# Side-chain swaps in a nanobody against an L7Ae-like protein

The target is the ribosomal protein L7Ae-like RNA K-turn-binding protein of Negativicoccus succinicivorans.

Target sequence: MNLERALSLLGIAQRSGNVISGSDTLIKTLRNGDGELLIIAADCARNNREKLVHLAEREQIDYCFAATATELGDAIGKARRVAVLIMDRGLARAVRERLDE

Starting nanobody, numbered sequentially along the chain: QVQLVESGGGLVQAGGSLRLSCAASGFNFPKSDFYWYRQAPGKEREWVAAIDSKGMITEYADSVKGRFTISRDNAKNTVYLQMNSLKPEDTAVYYCYVNYTWAYWGQGTQVTVSA

All structures and binding outcomes here are computed predictions, not measurements.

Trial 1. In the binder's CDR3, Asn99 hydrogen-bonds to the backbone of target Arg15 and rests on Ser16; binder Phe34 and Trp102 make no steady contact. Phe34→Met + Asn99→Lys + Trp102→Glu: keep or toss? Prediction: Keep; modelled binding improves, and this becomes the parent, the design that further swaps build on. Lys99 lies against target Ser16 and Gly17. The other two still make no lasting contact, but no single swap can be credited.

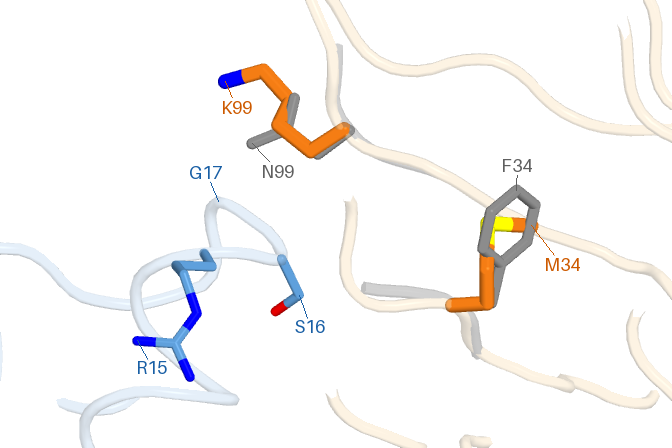
Asn99→Lys and Phe34→Met, with old side chains gray, new ones orange, and target Arg15, Ser16 and Gly17 blue. Here and below, any dashes link polar atoms that lie close in one sampled model; the text counts only contacts that most of the models share.

Trial 2. Binder Ala103, in CDR3, has no steady target partner. True or false: Ala103→Arg changes binding very little. Prediction: False; computed binding improves, and Arg103 joins the parent. It hydrogen-bonds to the backbone of target Ser16 and Gly17, probably because its long side chain reaches carbonyls that alanine cannot.

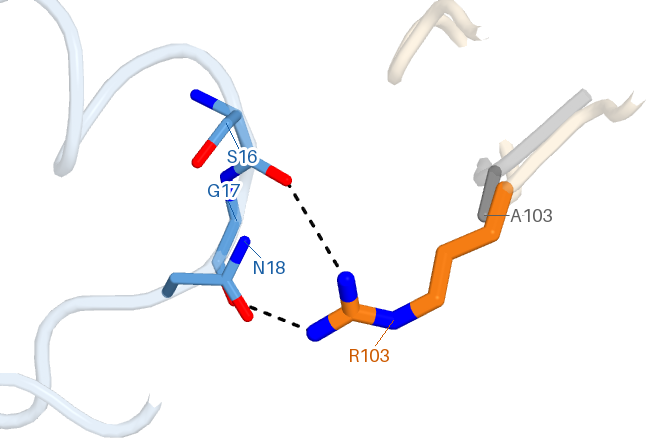
Ala103→Arg with target Ser16, Gly17 and Asn18.

Trial 3. Binder Lys99 and Arg103 both engage target Ser16 and Gly17. What affinity change is expected from Lys99→Leu + Arg103→Lys? Prediction: A decrease, so the parent stays. Leu99 sits against target Arg15 and Ser16, while Lys103 only grazes Ser16, Gly17 and Asn18. The lost backbone hydrogen bonds may contribute, though neither swap is isolated.

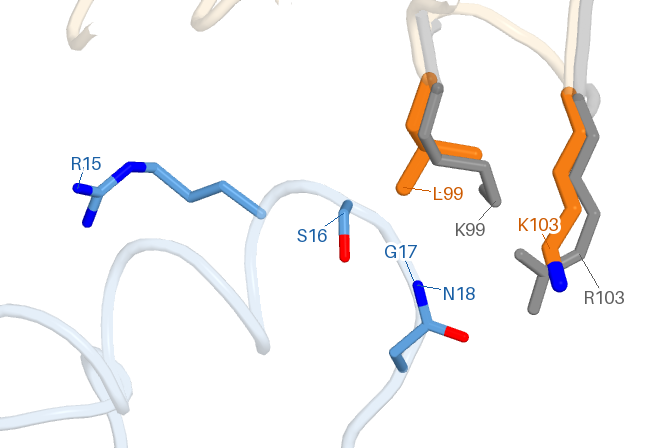
Lys99→Leu + Arg103→Lys with target Arg15 through Asn18.

Trial 4. Binder Glu59, in CDR2, forms salt bridges with target Arg5 and Arg98 and touches Leu9; binder Lys99 meets target Ser16 and Gly17. How does Glu59→Asp + Lys99→Pro affect recognition? Prediction: Recognition suffers greatly, and the pair is dropped. No reliable bound arrangement emerges, so contacts cannot explain why. Aspartate's shorter reach or proline's constraint on the backbone could be responsible.

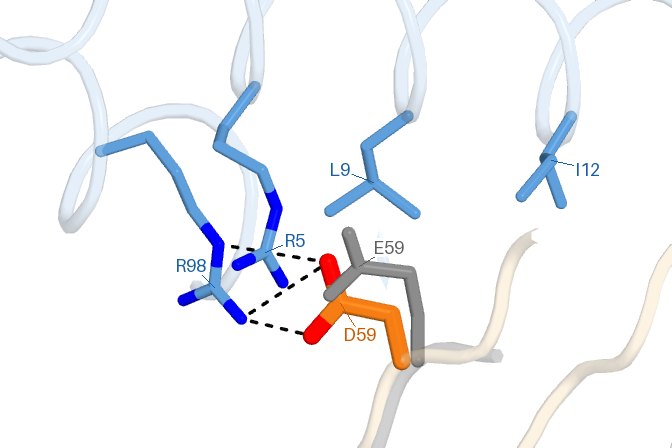
Glu59→Asp with target Arg5, Leu9, Ile12 and Arg98.

Trial 5. Binder Thr58 brushes target Arg5, and binder Arg103 bonds to the target backbone at Ser16 and Gly17. Gain, loss or no change from Thr58→Arg + Arg103→Lys? Prediction: No real change; the parent stands. Arg58 also just brushes Arg5. Lys103 rests on target Gly17 and hydrogen-bonds to Asn18, perhaps offsetting the lost bonds.

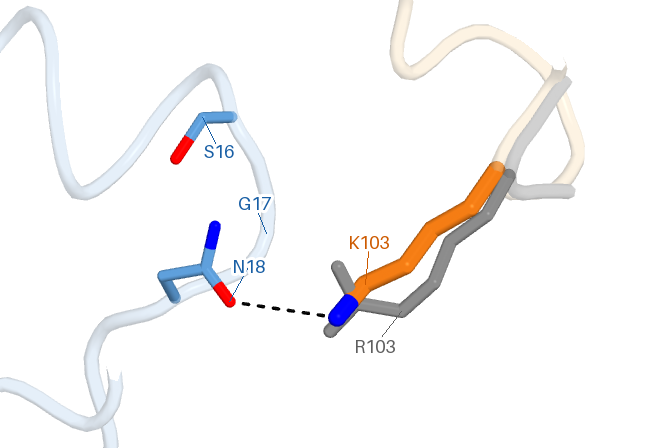
Arg103→Lys with target Ser16, Gly17 and Asn18.

Trial 6. The parent still meets target Ser16 and Gly17 through its Lys99 and Arg103. How would you rate Lys99→Tyr + Arg103→Pro for binding? Prediction: Neutral, most likely, and not adopted. Tyr99 covers the same two residues, while Pro103 makes no steady contact. Either tyrosine compensates, or the arginine's hydrogen bonds are dispensable in this setting.

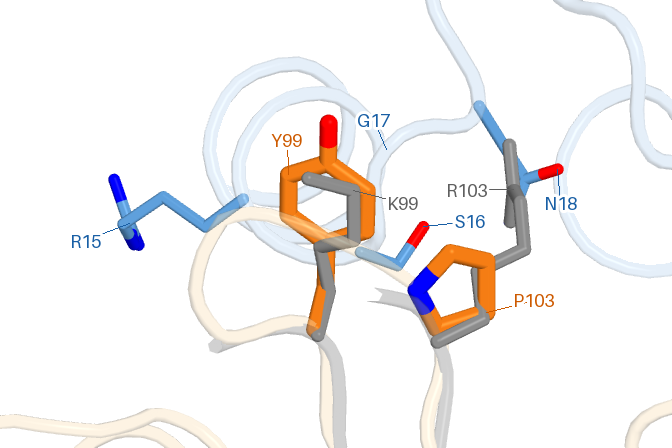
Lys99→Tyr + Arg103→Pro with target Arg15 through Asn18.

Trial 7. Binder Ile57, in CDR2, leans on Ile12 in a target helix. Ile57→Met: keep or toss? Prediction: Either; expected binding is about the same, and isoleucine stays. Methionine touches target Ser8 as well as Ile12, which suggests that it preserves the hydrophobic contact and gains little from the extra one.

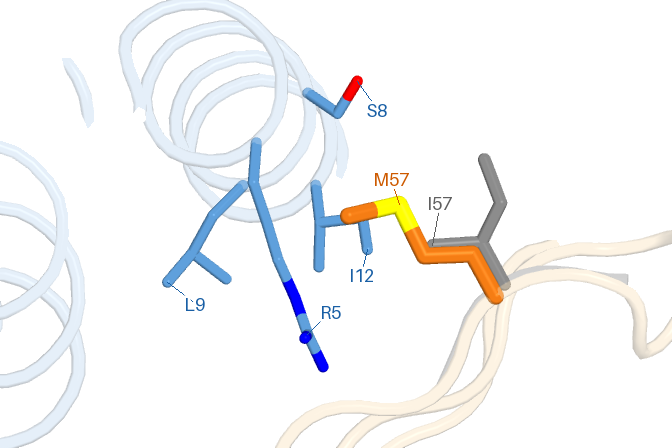
Ile57→Met with target Arg5, Ser8, Leu9 and Ile12.

Trial 8. Binder Tyr97, in CDR3, presses on target Ser16 and hydrogen-bonds to its backbone; binder Arg103 bonds to target Ser16 and Gly17. True or false: Tyr97→Trp + Arg103→Tyr changes binding very little. Prediction: False; modelled binding deteriorates sharply, and the parent stays. The binder cannot be placed with confidence, leaving no contacts to interpret. The bulky new rings may fit this stretch of backbone poorly.

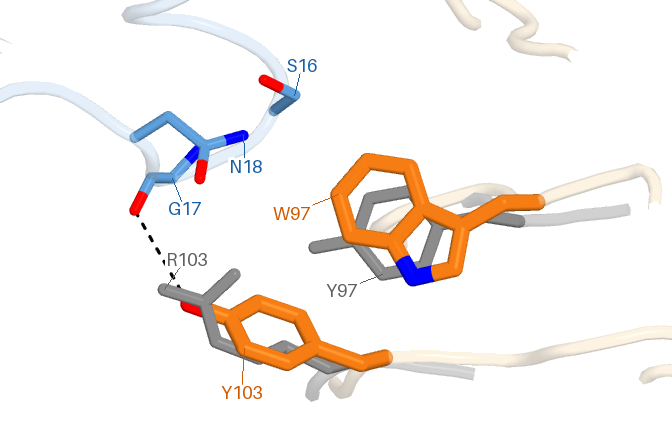
Tyr97→Trp + Arg103→Tyr with target Ser16, Gly17 and Asn18.

Trial 9. In the binder's CDR1, Ser32 has no steady contact, while Tyr35 lies against target Ile12 and Ser16 and hydrogen-bonds to their backbone. What affinity change is expected from Ser32→Tyr + Tyr35→Leu? Prediction: An increase, and both swaps enter the parent. Tyr32 finds no lasting partner, and Leu35 touches only Ser16. Binder framework Tyr37 now nestles against target Asp88, already its hydrogen-bond partner. A smaller residue at 35 may let the surfaces settle together, although Tyr32 could help indirectly.

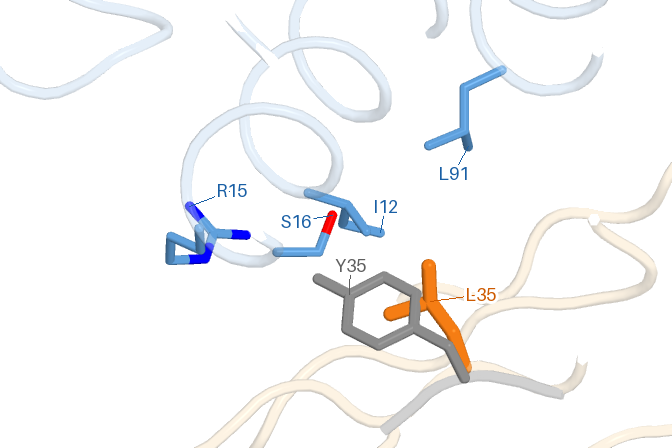
Tyr35→Leu with target Ile12, Arg15, Ser16 and Leu91.

Trial 10. Binder Thr58 makes only glancing contact with target Arg5. What does Thr58→Val do to recognition? Prediction: Recognition looks essentially the same, so threonine remains. The similarly sized valine is just as peripheral, suggesting that the hydroxyl contributes little.

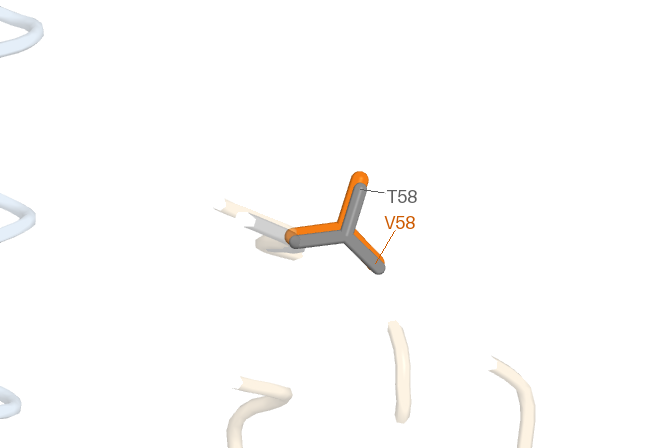
Thr58→Val, with no target residue near enough to draw.

Trial 11. Binder Glu59 pairs with target Arg5 and Arg98 and touches Leu9; binder Lys99 lies along target Ser16 and Gly17. Gain, loss or no change from Glu59→Asp + Lys99→Pro on the present parent? Prediction: A large loss; neither is kept. Asp59 retains both salt bridges and the Leu9 contact, while Pro99 touches Ser16 alone. These modest differences hardly explain the drop; strain from proline or poorer salt-bridge geometry might.

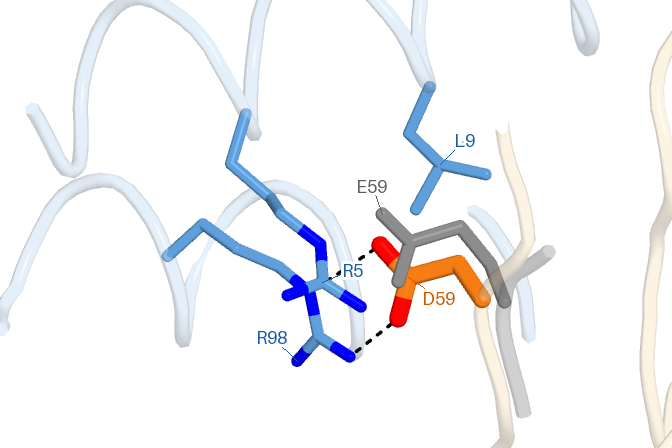
Glu59→Asp with target Arg5, Leu9 and Arg98.

Trial 12. Binder Asp33, in CDR1, sits against target Arg15 and forms a salt bridge with it. How would you rate Asp33→Tyr for binding? Prediction: Very harmful, most likely, so aspartate stays. Tyr33 contacts target Ile12 and Arg15, and binder Glu59 also reaches Ile12, but the salt bridge is gone. Added packing apparently cannot replace the charge pair.

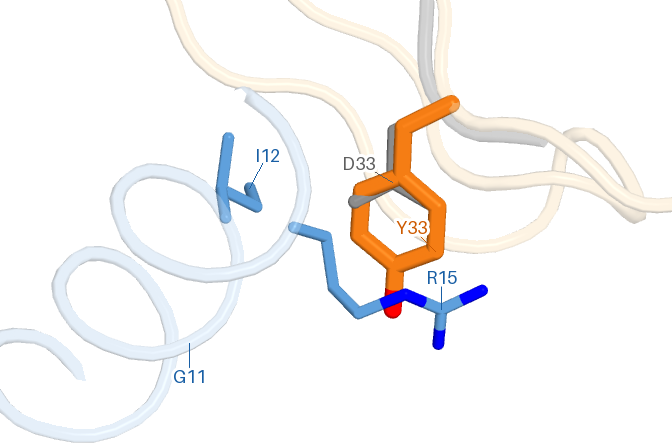
Asp33→Tyr with target Gly11, Ile12 and Arg15.

Trial 13. Binder Asp33 pairs with target Arg15, and in this parent Arg103 bonds to the target backbone only at Gly17. Asp33→Glu + Arg103→Tyr: keep or toss? Prediction: Toss; computed binding worsens greatly. Glu33 keeps the salt bridge and adds contact with target Ile12, while Tyr103 rests on Gly17 without a hydrogen bond. The longer acid and the missing bond may both matter.

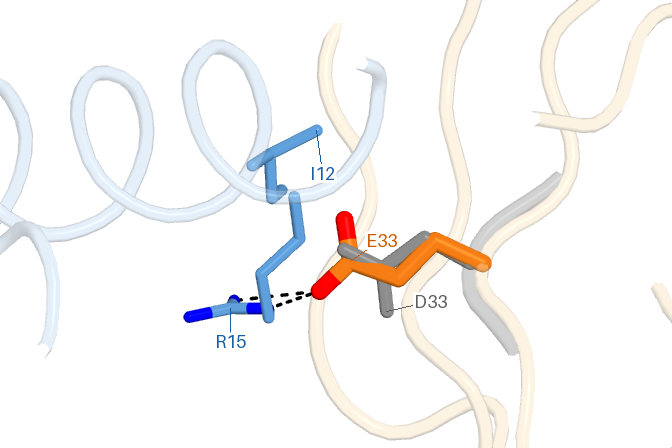
Asp33→Glu with target Ile12 and Arg15.

Trial 14. Binder Ile57 touches target Ile12, binder Thr58 skims target Arg5, and binder Thr101 has no steady partner. True or false: Ile57→Leu + Thr58→Arg + Thr101→Asp changes binding very little. Prediction: True, and the parent is retained. Leu57 meets target Ser8 and Ile12, Arg58 makes a backbone hydrogen bond with Arg5, and Asp101 stays unengaged. These positions seem tolerant, though opposing effects could cancel.

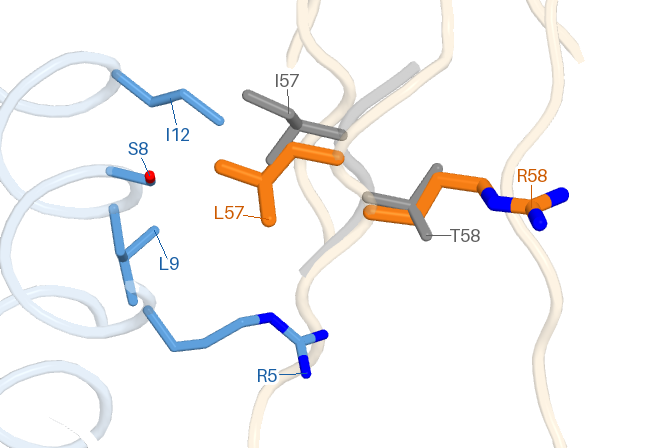
Ile57→Leu + Thr58→Arg with target Arg5, Ser8, Leu9 and Ile12.

Trial 15. Binder Asp33 holds its salt bridge to target Arg15. What affinity change is expected from Asp33→Glu alone? Prediction: A decrease, so the swap is discarded. Glu33 keeps the bridge and touches target Ile12 and Arg15, so no lost contact explains the result. The extra methylene may force a less comfortable fit.

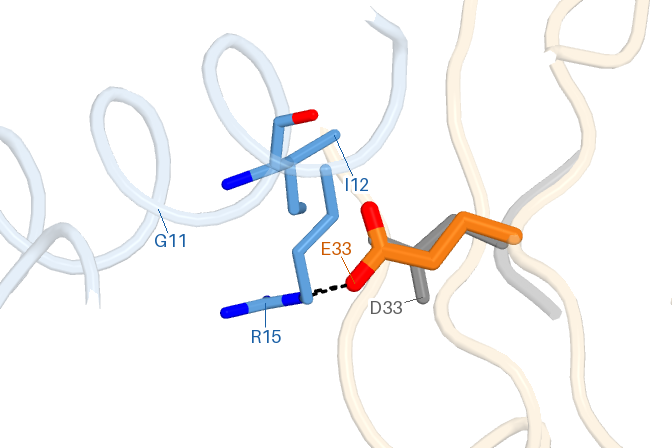
Asp33→Glu with target Gly11, Ile12 and Arg15.

Trial 16. Binder Leu35 rests on target Ser16, and binder Arg103 bonds to the backbone of target Gly17. How does Leu35→Trp + Arg103→Phe affect recognition? Prediction: Recognition suffers badly; the parent stands. Trp35 spreads over target Ile12, Arg15 and Ser16, while Phe103 scarcely reaches Ser16 and Gly17. Binder Tyr37 loses its packing against target Asp88. Tryptophan may prop the surfaces apart, but the lost hydrogen bond could also be responsible.

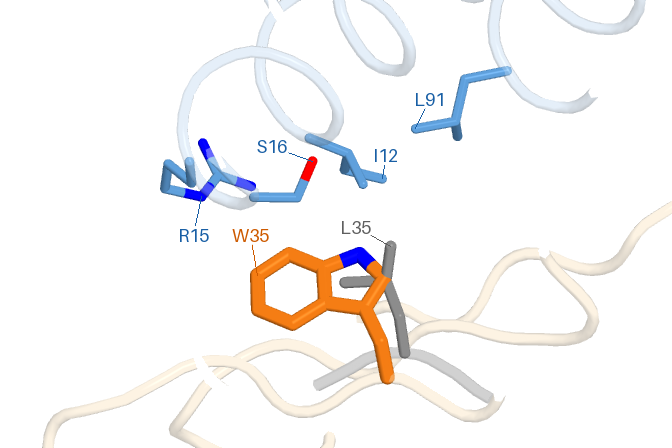
Leu35→Trp with target Ile12, Arg15, Ser16 and Leu91.

Trial 17. Binder Asp33 and Ile57 engage target Arg15 and Ile12, respectively. Gain, loss or no change from Asp33→Asn + Ile57→Val? Prediction: A large loss, and both are dropped. Asn33 forms no salt bridge and only grazes target Ile12 and Arg15; Val57 hardly reaches target Ser8 and Ile12. Lost charge and thinner hydrophobic packing are both plausible causes.

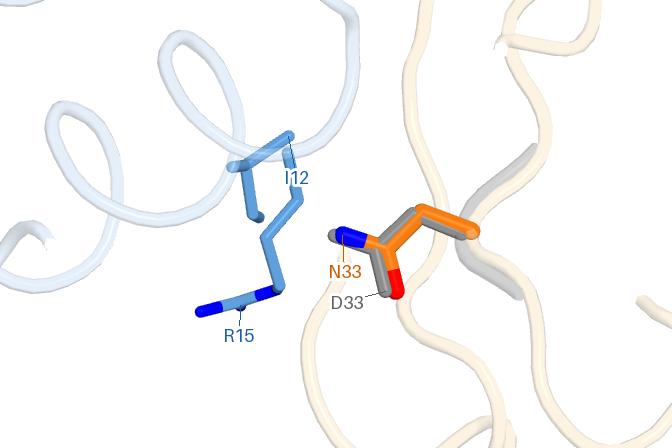
Asp33→Asn with target Ile12 and Arg15.

The best design is the parent from trial 9, predicted to bind far better than the start, with a confidently modelled interface. It carries Ser32→Tyr + Phe34→Met + Tyr35→Leu + Asn99→Lys + Trp102→Glu + Ala103→Arg.

Final sequence: QVQLVESGGGLVQAGGSLRLSCAASGFNFPKYDMLWYRQAPGKEREWVAAIDSKGMITEYADSVKGRFTISRDNAKNTVYLQMNSLKPEDTAVYYCYVKYTERYWGQGTQVTVSA

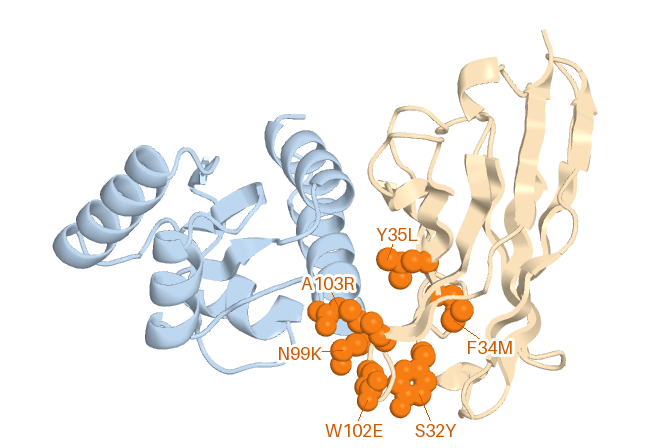
The final complex, target pale blue and binder pale orange, with side chains that differ from the start as orange spheres.

Against this target, the predictions favor acids facing its helical arginines: binder Asp33 at target Arg15, and binder Glu59 at target Arg5 and Arg98. Length appears to matter alongside charge at 33, where even glutamate does worse. Around target Ser16 and Gly17, they favor backbone hydrogen-bond donors, binder Tyr97 and Arg103, with packing from Lys99 and a moderately sized Leu35, though those last two arrive only alongside other swaps.

In the binder framework, Tyr37 meets target Asp88, and Trp47 covers target Gly90, Leu91 and Ala94; neither is tested by a swap. Binder position 57 accepts isoleucine, methionine or leucine against target Ile12, and 58 is permissive. The predictions argue against replacing Asp33. They also disfavor Asp59 with Pro99, tryptophan at 35 or 97, and aromatic rings at 103, although each of these binder changes appears only in combination.